A phenylalanine near the end of the target chain marks this site, a hydrophobic patch bordered by charged side chains and exposed loop backbone. The target is a helix-turn-helix transcriptional regulator from Bacillota.

Target sequence: MNTKIKEIKMYLKRLRDLREDMDLKQSEIAKILNIQQTVYSRYERGFQNIPLEHLIKLANMYNVSLDYIFGRTNNKKINQ

Starting minibinder, 75 residues: MTKEERKARLEAIKEEALAELRELAKKNPGPLAGAAIFWGYLVFEQAIILEPGDPEVDKENDEAIEQAKKAIESQ

Modelled complex:
């Protein structure tokens, strides 16, 4: 139970960290994804699962792998 | 349906869906397969652990499986 909750919290934390490292607001990410800011806020807070296609788009934008976002690696580079 | 019956049903659906995704990944190898399967696993685990107790969970799980299949097939 705690391990599974930790996995979920890890990927949400990495999404937030990636956004903040680029000085982007949630509203700016929402615009990139063509969704409302309140929807993106729900994703980052864990109240709604982010669609996989949105995660793929964000991984490409942040230039990281999905495995990095999910905490399955600490290596940010897509081609690594 | 009792809480235990709902959890058991979700666990069974999760295992069947993950097995299906793994078979699809064998037929469609590529860089997204592992991540797509893991994302599907997280969606199901959240539903099982948090026990939201409403039919929206079933719809969200079904949509997650379709998204994972799409990613595996189109990589």
């Amino acid at each position: 139970m705690n391990t599974k909750i930790k996995e979920i919290k890890m990927y949400l934390k990495r999404l937030r960290d990636l956004r903040e490292d680029m000085d982007l607001k949630q509203s700016e990410i929402a615009k990139i994804l063509n969704i409302q800011q309140t929807v993106y806020s729900r994703y980052e807070r864990g109240f709604q699962n982010i669609p996989l296609e949105h995660l793929i788009k964000l991984a490409n934008m942040y230039n990281v792998s999905l495995d990095y976002i999910f905490g399955r690696t600490n290596n940010k580079k897509i081609n690594q | 349906m009792t809480k235990e019956e709902r959890k058991a049903r979700l666990e069974a659906i999760k295992e069947e869906a993950l097995a299906e995704l793994r078979e699809l990944a064998k037929k469609n190898p590529g860089p997204l397969a592992g991540a797509a399967i893991f994302w599907g696993y997280l969606v199901f685990e959240q539903a099982i652990i948090l026990e939201p107790g409403d039919p929206e969970v079933d719809k969200e799980n079904d949509e997650a499986i379709e998204q994972a299949k799409k990613a595996i097939e189109s990589q």

That phenylalanine, target F70, meets F38 and W39 of the binder's helix 2, while helix 3 lies beside target P51 and L52. Each mutant is made from, and compared with, the best design so far, called the template. Every structure, gain, loss and unchanged result here is estimated by computation, not measured.

## Mutant 1

Q: What does I to M at position 49 do?

A: Computed binding goes down. In helix 2, I49 rests against target K4 and I5, whereas methionine keeps only I5. The branched side chain may fill this spot better.

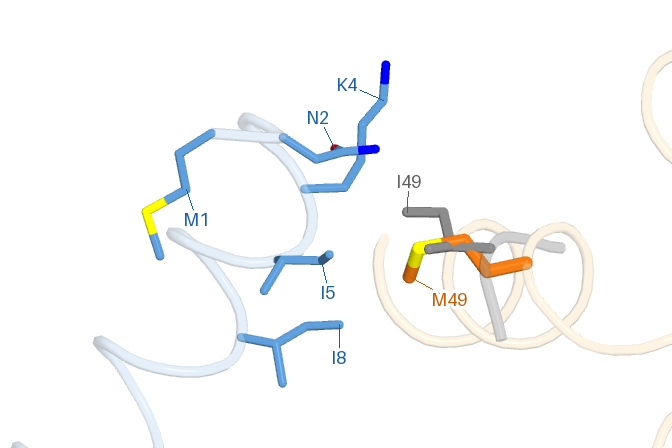
I to M at position 49, with the old side chain gray, the new one orange and target residues, including K4 and I5, blue. Each close-up shows one of several predicted models, with close polar atoms joined by dashes; some don't hold up in repeat predictions, and the text doesn't count them.

## Mutant 2

Q: What follows from L to F at position 32 and Y to H at position 41?

A: The modelled interface deteriorates sharply. Both original helix 2 residues are peripheral, L32 grazing target I56 and L66, and Y41 target K4 and E7. The mutant cannot be placed reliably, so contacts offer no explanation.

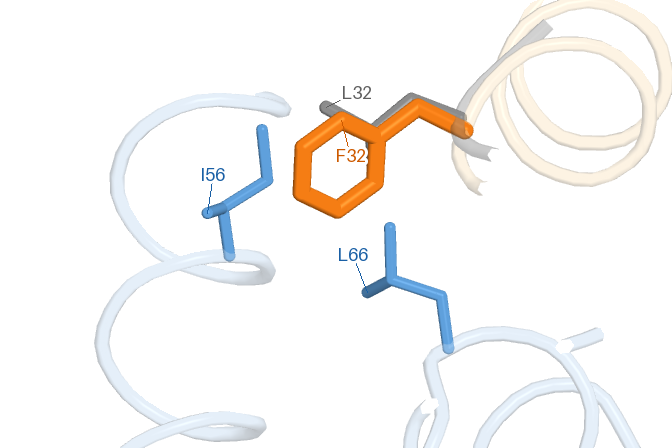
L to F at position 32, near target I56 and L66.

## Mutant 3

Q: How do Q to K at position 46 and A to V at position 71 fare?

A: The pair is predicted to be beneficial, and this becomes the template. In helix 2, lysine retains glutamine's contact with target I8 and adds a hydrogen bond to the backbone of target G46. In helix 3, valine settles against target L52 and I56, which alanine hardly reaches. Either gain could be responsible.

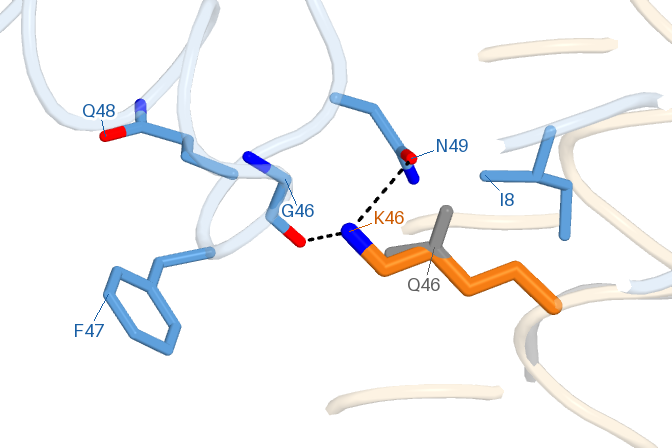
Q to K at position 46, near target I8, G46 and N49.

## Mutant 4

Q: What about E to K at position 45 with V to F at position 71?

A: Computed binding drops steeply, and no dependable complex emerges. Template E45 forms a salt bridge with target K4, which lysine would probably repel. Phenylalanine may also be too bulky for valine's place against target L52 and I56.

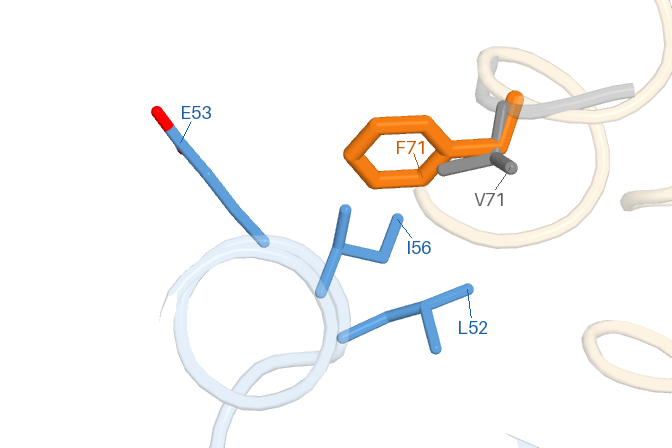
V to F at position 71, near target L52, E53 and I56.

## Mutant 5

Q: What comes of W to L at position 39 and A to P at position 68?

A: This is a much poorer predicted binder, with no trustworthy placement. W39 hydrogen-bonds to the backbone of target I50 and covers target P51, L52, L55 and F70. Leucine's side chain cannot make that bond, and proline may distort helix 3 near target L52.

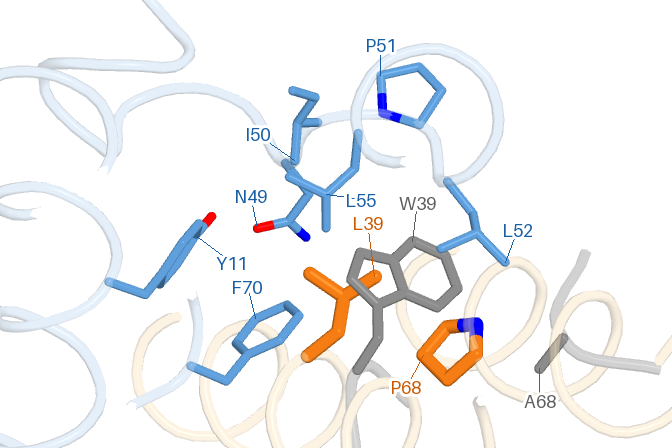
W to L at position 39 and A to P at position 68, near target I50, L52 and F70.

## Mutant 6

Q: How does E to D at position 45 fare?

A: It is predicted to be deleterious. Aspartate keeps the packing and salt bridge with target K4, and binder L42 gains contact with target E7, so the contacts leave the decline unexplained.

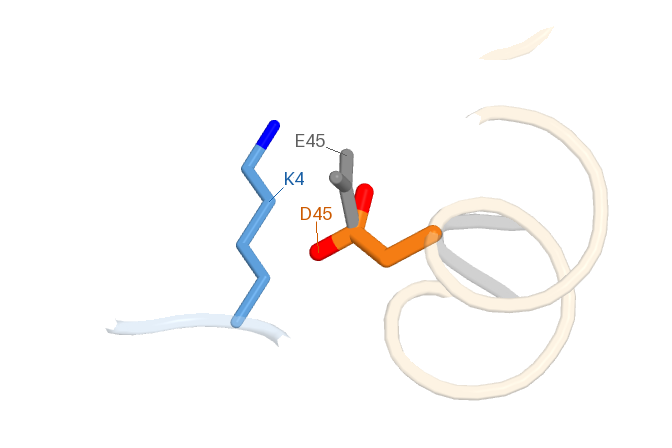
E to D at position 45, beside target K4.

## Mutant 7

Q: What does A to V at position 68 do?

A: The modelled interface improves, and V68 joins the template. Like alanine, valine only brushes target L52 from helix 3, so no new contact accounts for the gain.

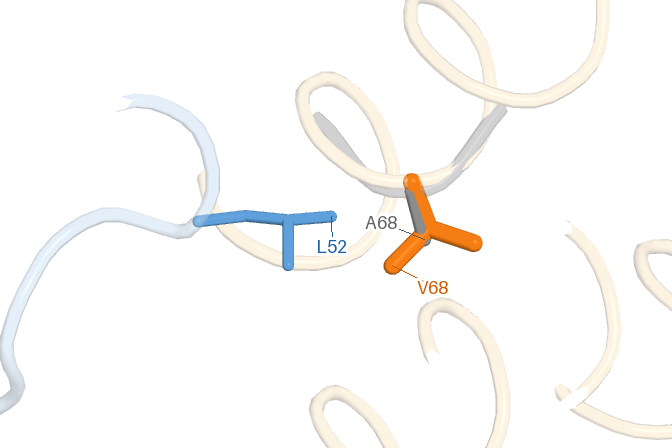
A to V at position 68, beside target L52.

## Mutant 8

Q: What follows from G to W at position 34, L to Y at position 42 and V to S at position 43?

A: A far weaker binder is expected, with no reliable bound arrangement. Along the template's helix 2, the G34 backbone hydrogen-bonds to target R72, L42 meets target Y11, and V43 meets target N49. The large rings may crowd this face, while serine offers less packing surface.

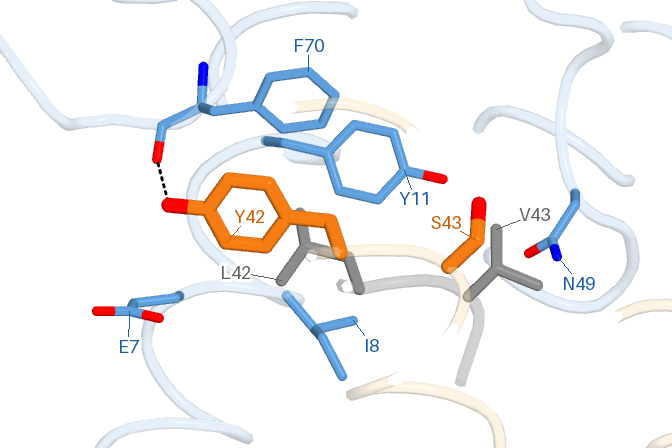
L to Y at position 42 and V to S at position 43, near target Y11 and N49.

## Mutant 9

Q: With V68 in place, what does E to D at position 45 do?

A: Computed binding again goes down. Both acids lie against target K4 and pair with its charge, so retaining a salt bridge does not make a substitution neutral.

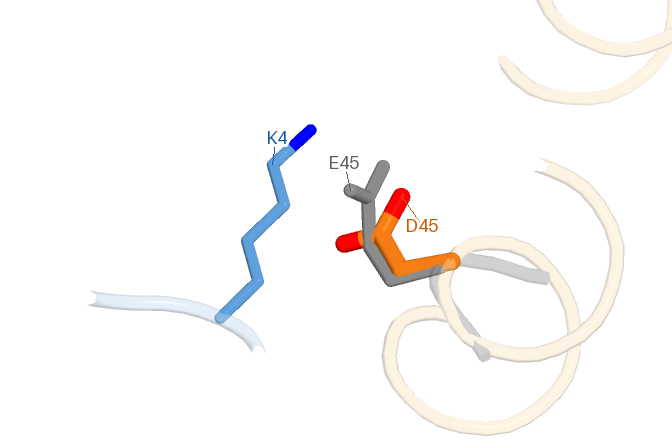
E to D at position 45, with target K4.

## Mutant 10

Q: What if E to D at position 45 comes with D to E at position 58?

A: The modelled interface deteriorates greatly. The bridge to target K4 persists, and neither acid at position 58, in helix 3, steadily touches the target. Comparison with mutant 9 suggests that E58 adds to the cost, for reasons the contacts do not show.

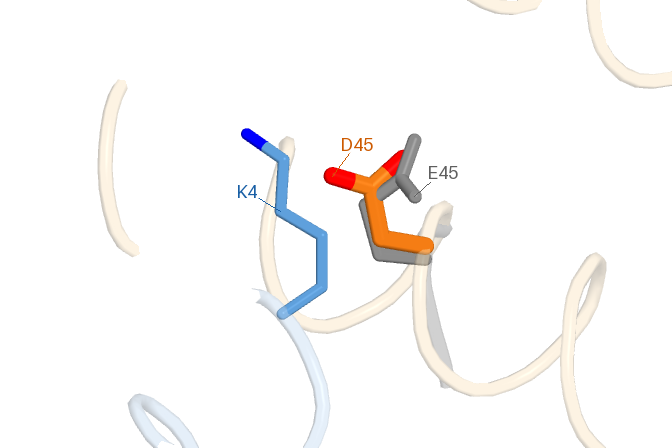
E to D at position 45, next to target K4.

## Mutant 11

Q: How does V to S at position 71 fare?

A: It is predicted to be strongly deleterious. Small, polar serine scarcely reaches target L52 and I56, where valine packs. Losing this hydrophobic contact probably outweighs a new one between binder L32 and target I56.

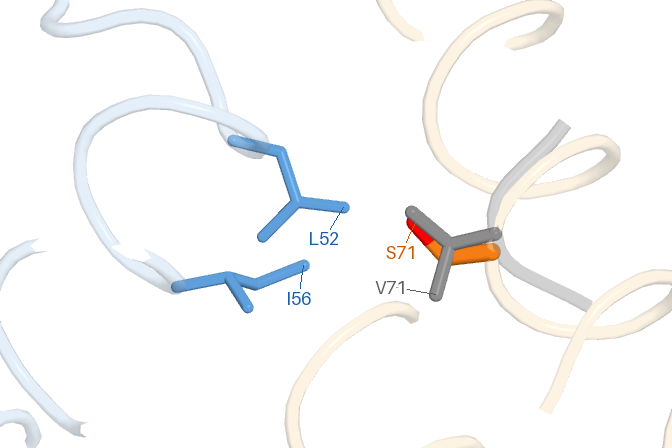
V to S at position 71, near target L52 and I56.

## Mutant 12

Q: What does Y to K at position 41 do?

A: Computed binding is about unchanged, and the template keeps Y41. Tyrosine skims target K4 and E7, while lysine forms a salt bridge with E7. Binder E45 now also sits near that acid, and repulsion may cancel the benefit.

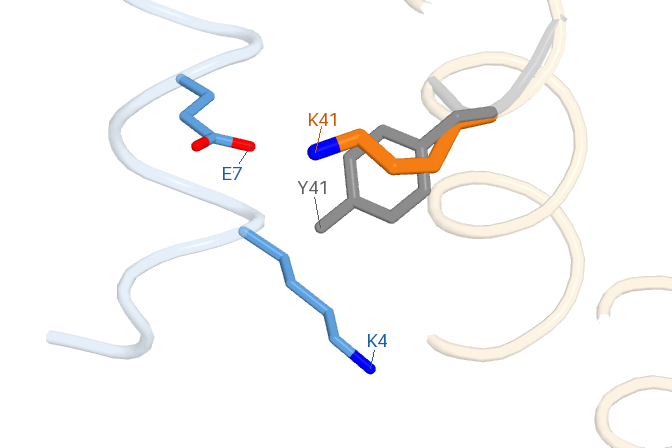
Y to K at position 41, near target K4 and E7.

## Mutant 13

Q: What comes of W to Y at position 39, K to V at position 46 and V to L at position 71?

A: The result is a much poorer predicted binder. Tyrosine preserves the bond to target I50 but loses target P51. V46 still meets target I8 but lacks lysine's hydrogen bonds to target G46 and N49. L71 retains target L52 and I56. The lost contacts are plausible causes, though none is isolated.

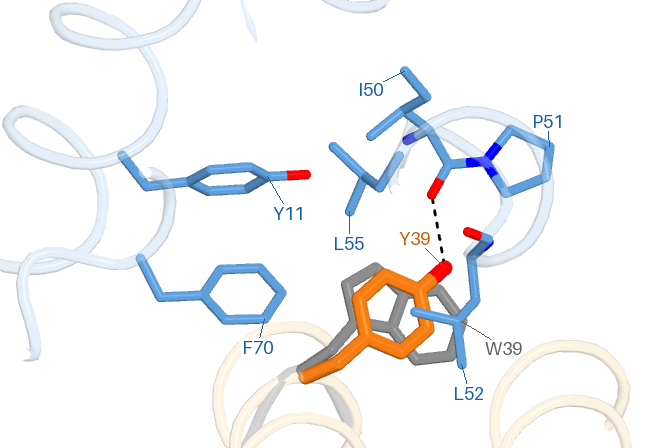
W to Y at position 39, near target I50, P51 and F70.

## Mutant 14

Q: What about Y to K at position 41, E to D at position 45 and D to N at position 62?

A: Computed binding goes up, and all three enter the template. K41 bridges to target E7, and D45 holds target K4 despite lying near E7's like charge. Binder E11 gains a salt bridge to target K4, and binder L42 packs against target E7. Position 62, in helix 3, makes no lasting contact either way. Since K41 alone is neutral and D45 alone deleterious, the gain presumably depends on N62 or on the combination.

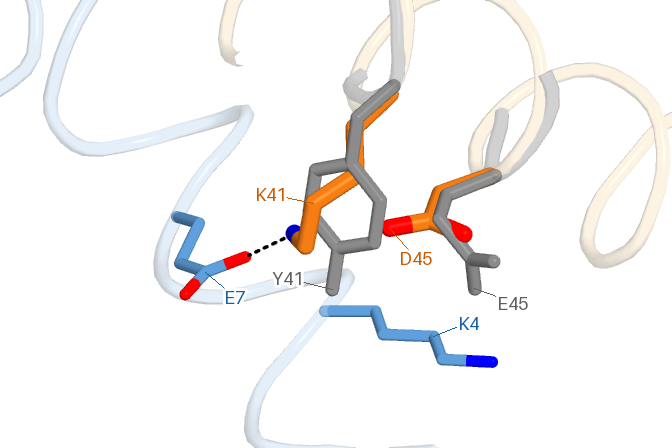
Y to K at position 41 and E to D at position 45, near target K4 and E7.

## Mutant 15

Q: How do L to H at position 32 and K to Q at position 46 fare?

A: This mutant is expected to be a much weaker binder. Glutamine keeps the bond to target G46 but loses target I8 and N49, while histidine gives up a light touch on target L66. Both may contribute.

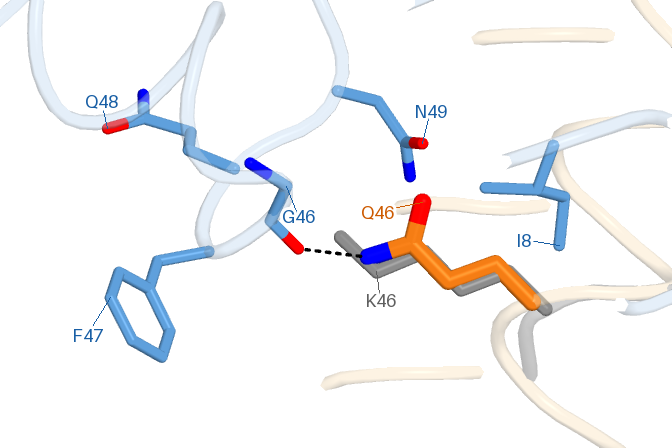
K to Q at position 46, near target I8, G46 and N49.

## Mutant 16

Q: What follows from L to F at position 42 and V to I at position 71?

A: The modelled interface deteriorates markedly. F42 trades target F70 for I8, and I71 keeps valine's partners. Binder K70 gains a bridge to target E53, but binder G34, A35 and W39 lose target R72, F70 and L55, respectively. Added bulk may shift helix 2.

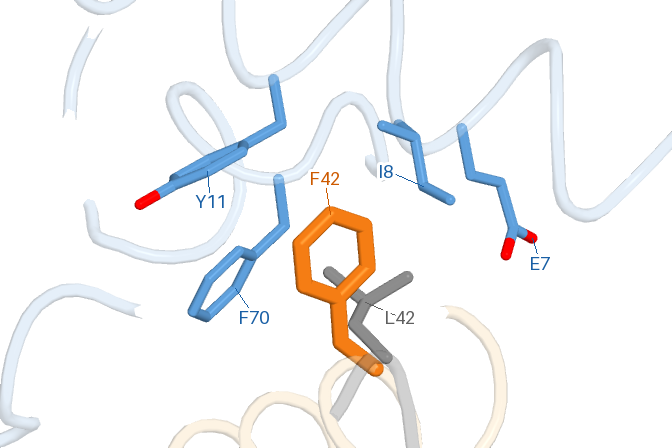
L to F at position 42, near target I8, Y11 and F70.

## Mutant 17

Q: What do F to V at position 38 and K to Y at position 41 do?

A: Computed binding falls a long way. In helix 2, V38 still meets target F70 and R72 but no longer E7, and tyrosine forfeits the salt bridge to that acid. Binder G34 also loses its bond to target R72. Together these losses probably loosen the helix's hold.

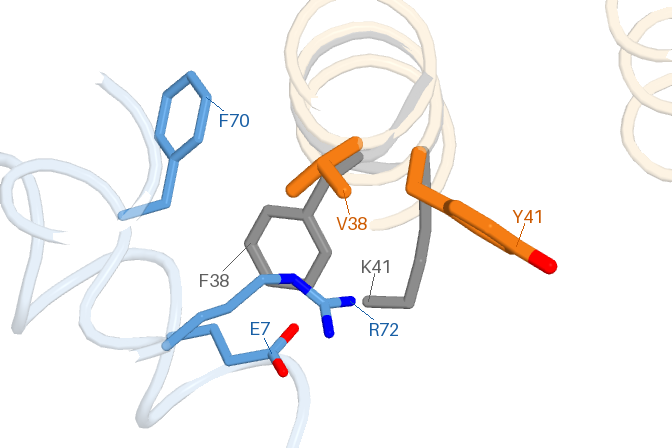
F to V at position 38 and K to Y at position 41, near target E7, F70 and R72.

## Mutant 18

Q: What about L to Y at position 42 with K to A at position 46?

A: The pair is predicted to be highly deleterious. Y42 keeps target Y11 but exchanges E7 and F70 for I8, and binder A35 also loses target F70. Alanine cannot supply lysine's hydrogen bonds and only grazes target I8 and N49. Either substitution could explain the drop.

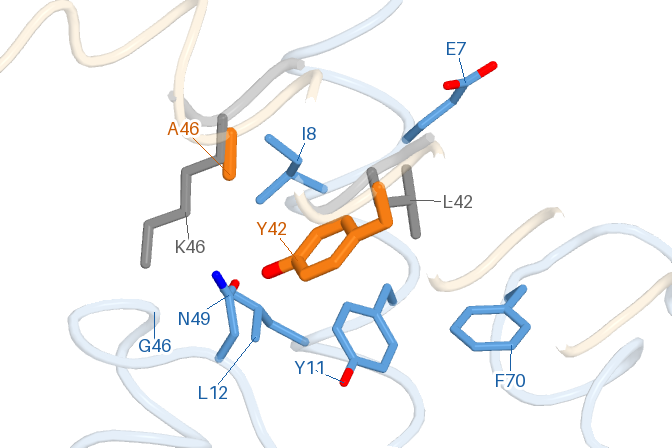
L to Y at position 42 and K to A at position 46, near target I8, Y11, N49 and F70.

## The design and the target's preferences

Mutant 14 is the best overall and a far better predicted binder than the start. It carries K41, D45, K46, N62, V68 and V71.

Final sequence: MTKEERKARLEAIKEEALAELRELAKKNPGPLAGAAIFWGKLVFDKAIILEPGDPEVDKENNEAIEQVKKVIESQ

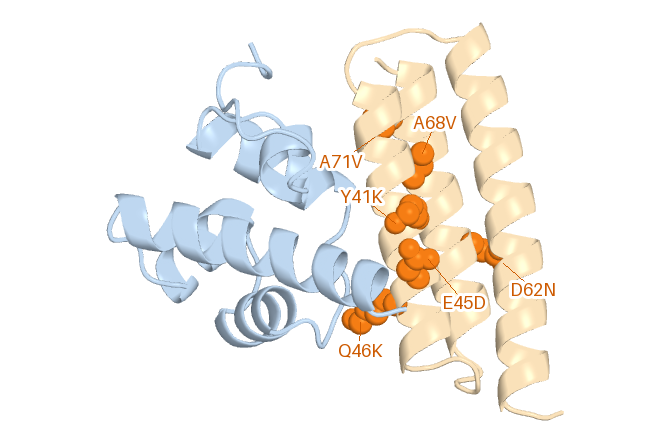
The final complex, with the target pale blue, the binder pale orange and side chains that differ from the start as orange spheres.

The predictions favor a hydrophobic center on helix 2, with binder F38, W39 and L42 around target F70, and W39 also bonding to the backbone of target I50. Branched hydrophobic side chains suit the flanks: I49 against target K4 and I5, V71 against target L52 and I56, and V68 nearby.

At the polar edges, they favor lysine at position 46, reaching target G46 and N49, and retain the bond from the G34 backbone to target R72. An acid at position 45 pairs with target K4. Glutamate is preferred when that position changes alone, and aspartate appears in an improvement only alongside K41 and N62.

The predictions most directly disfavor serine at position 71 and methionine at position 49. Aromatic rings at position 42, smaller residues at positions 38, 39 and 46, lysine at position 45, proline at position 68 and anything larger than valine at position 71 also look worth avoiding, though that evidence comes only from combined substitutions.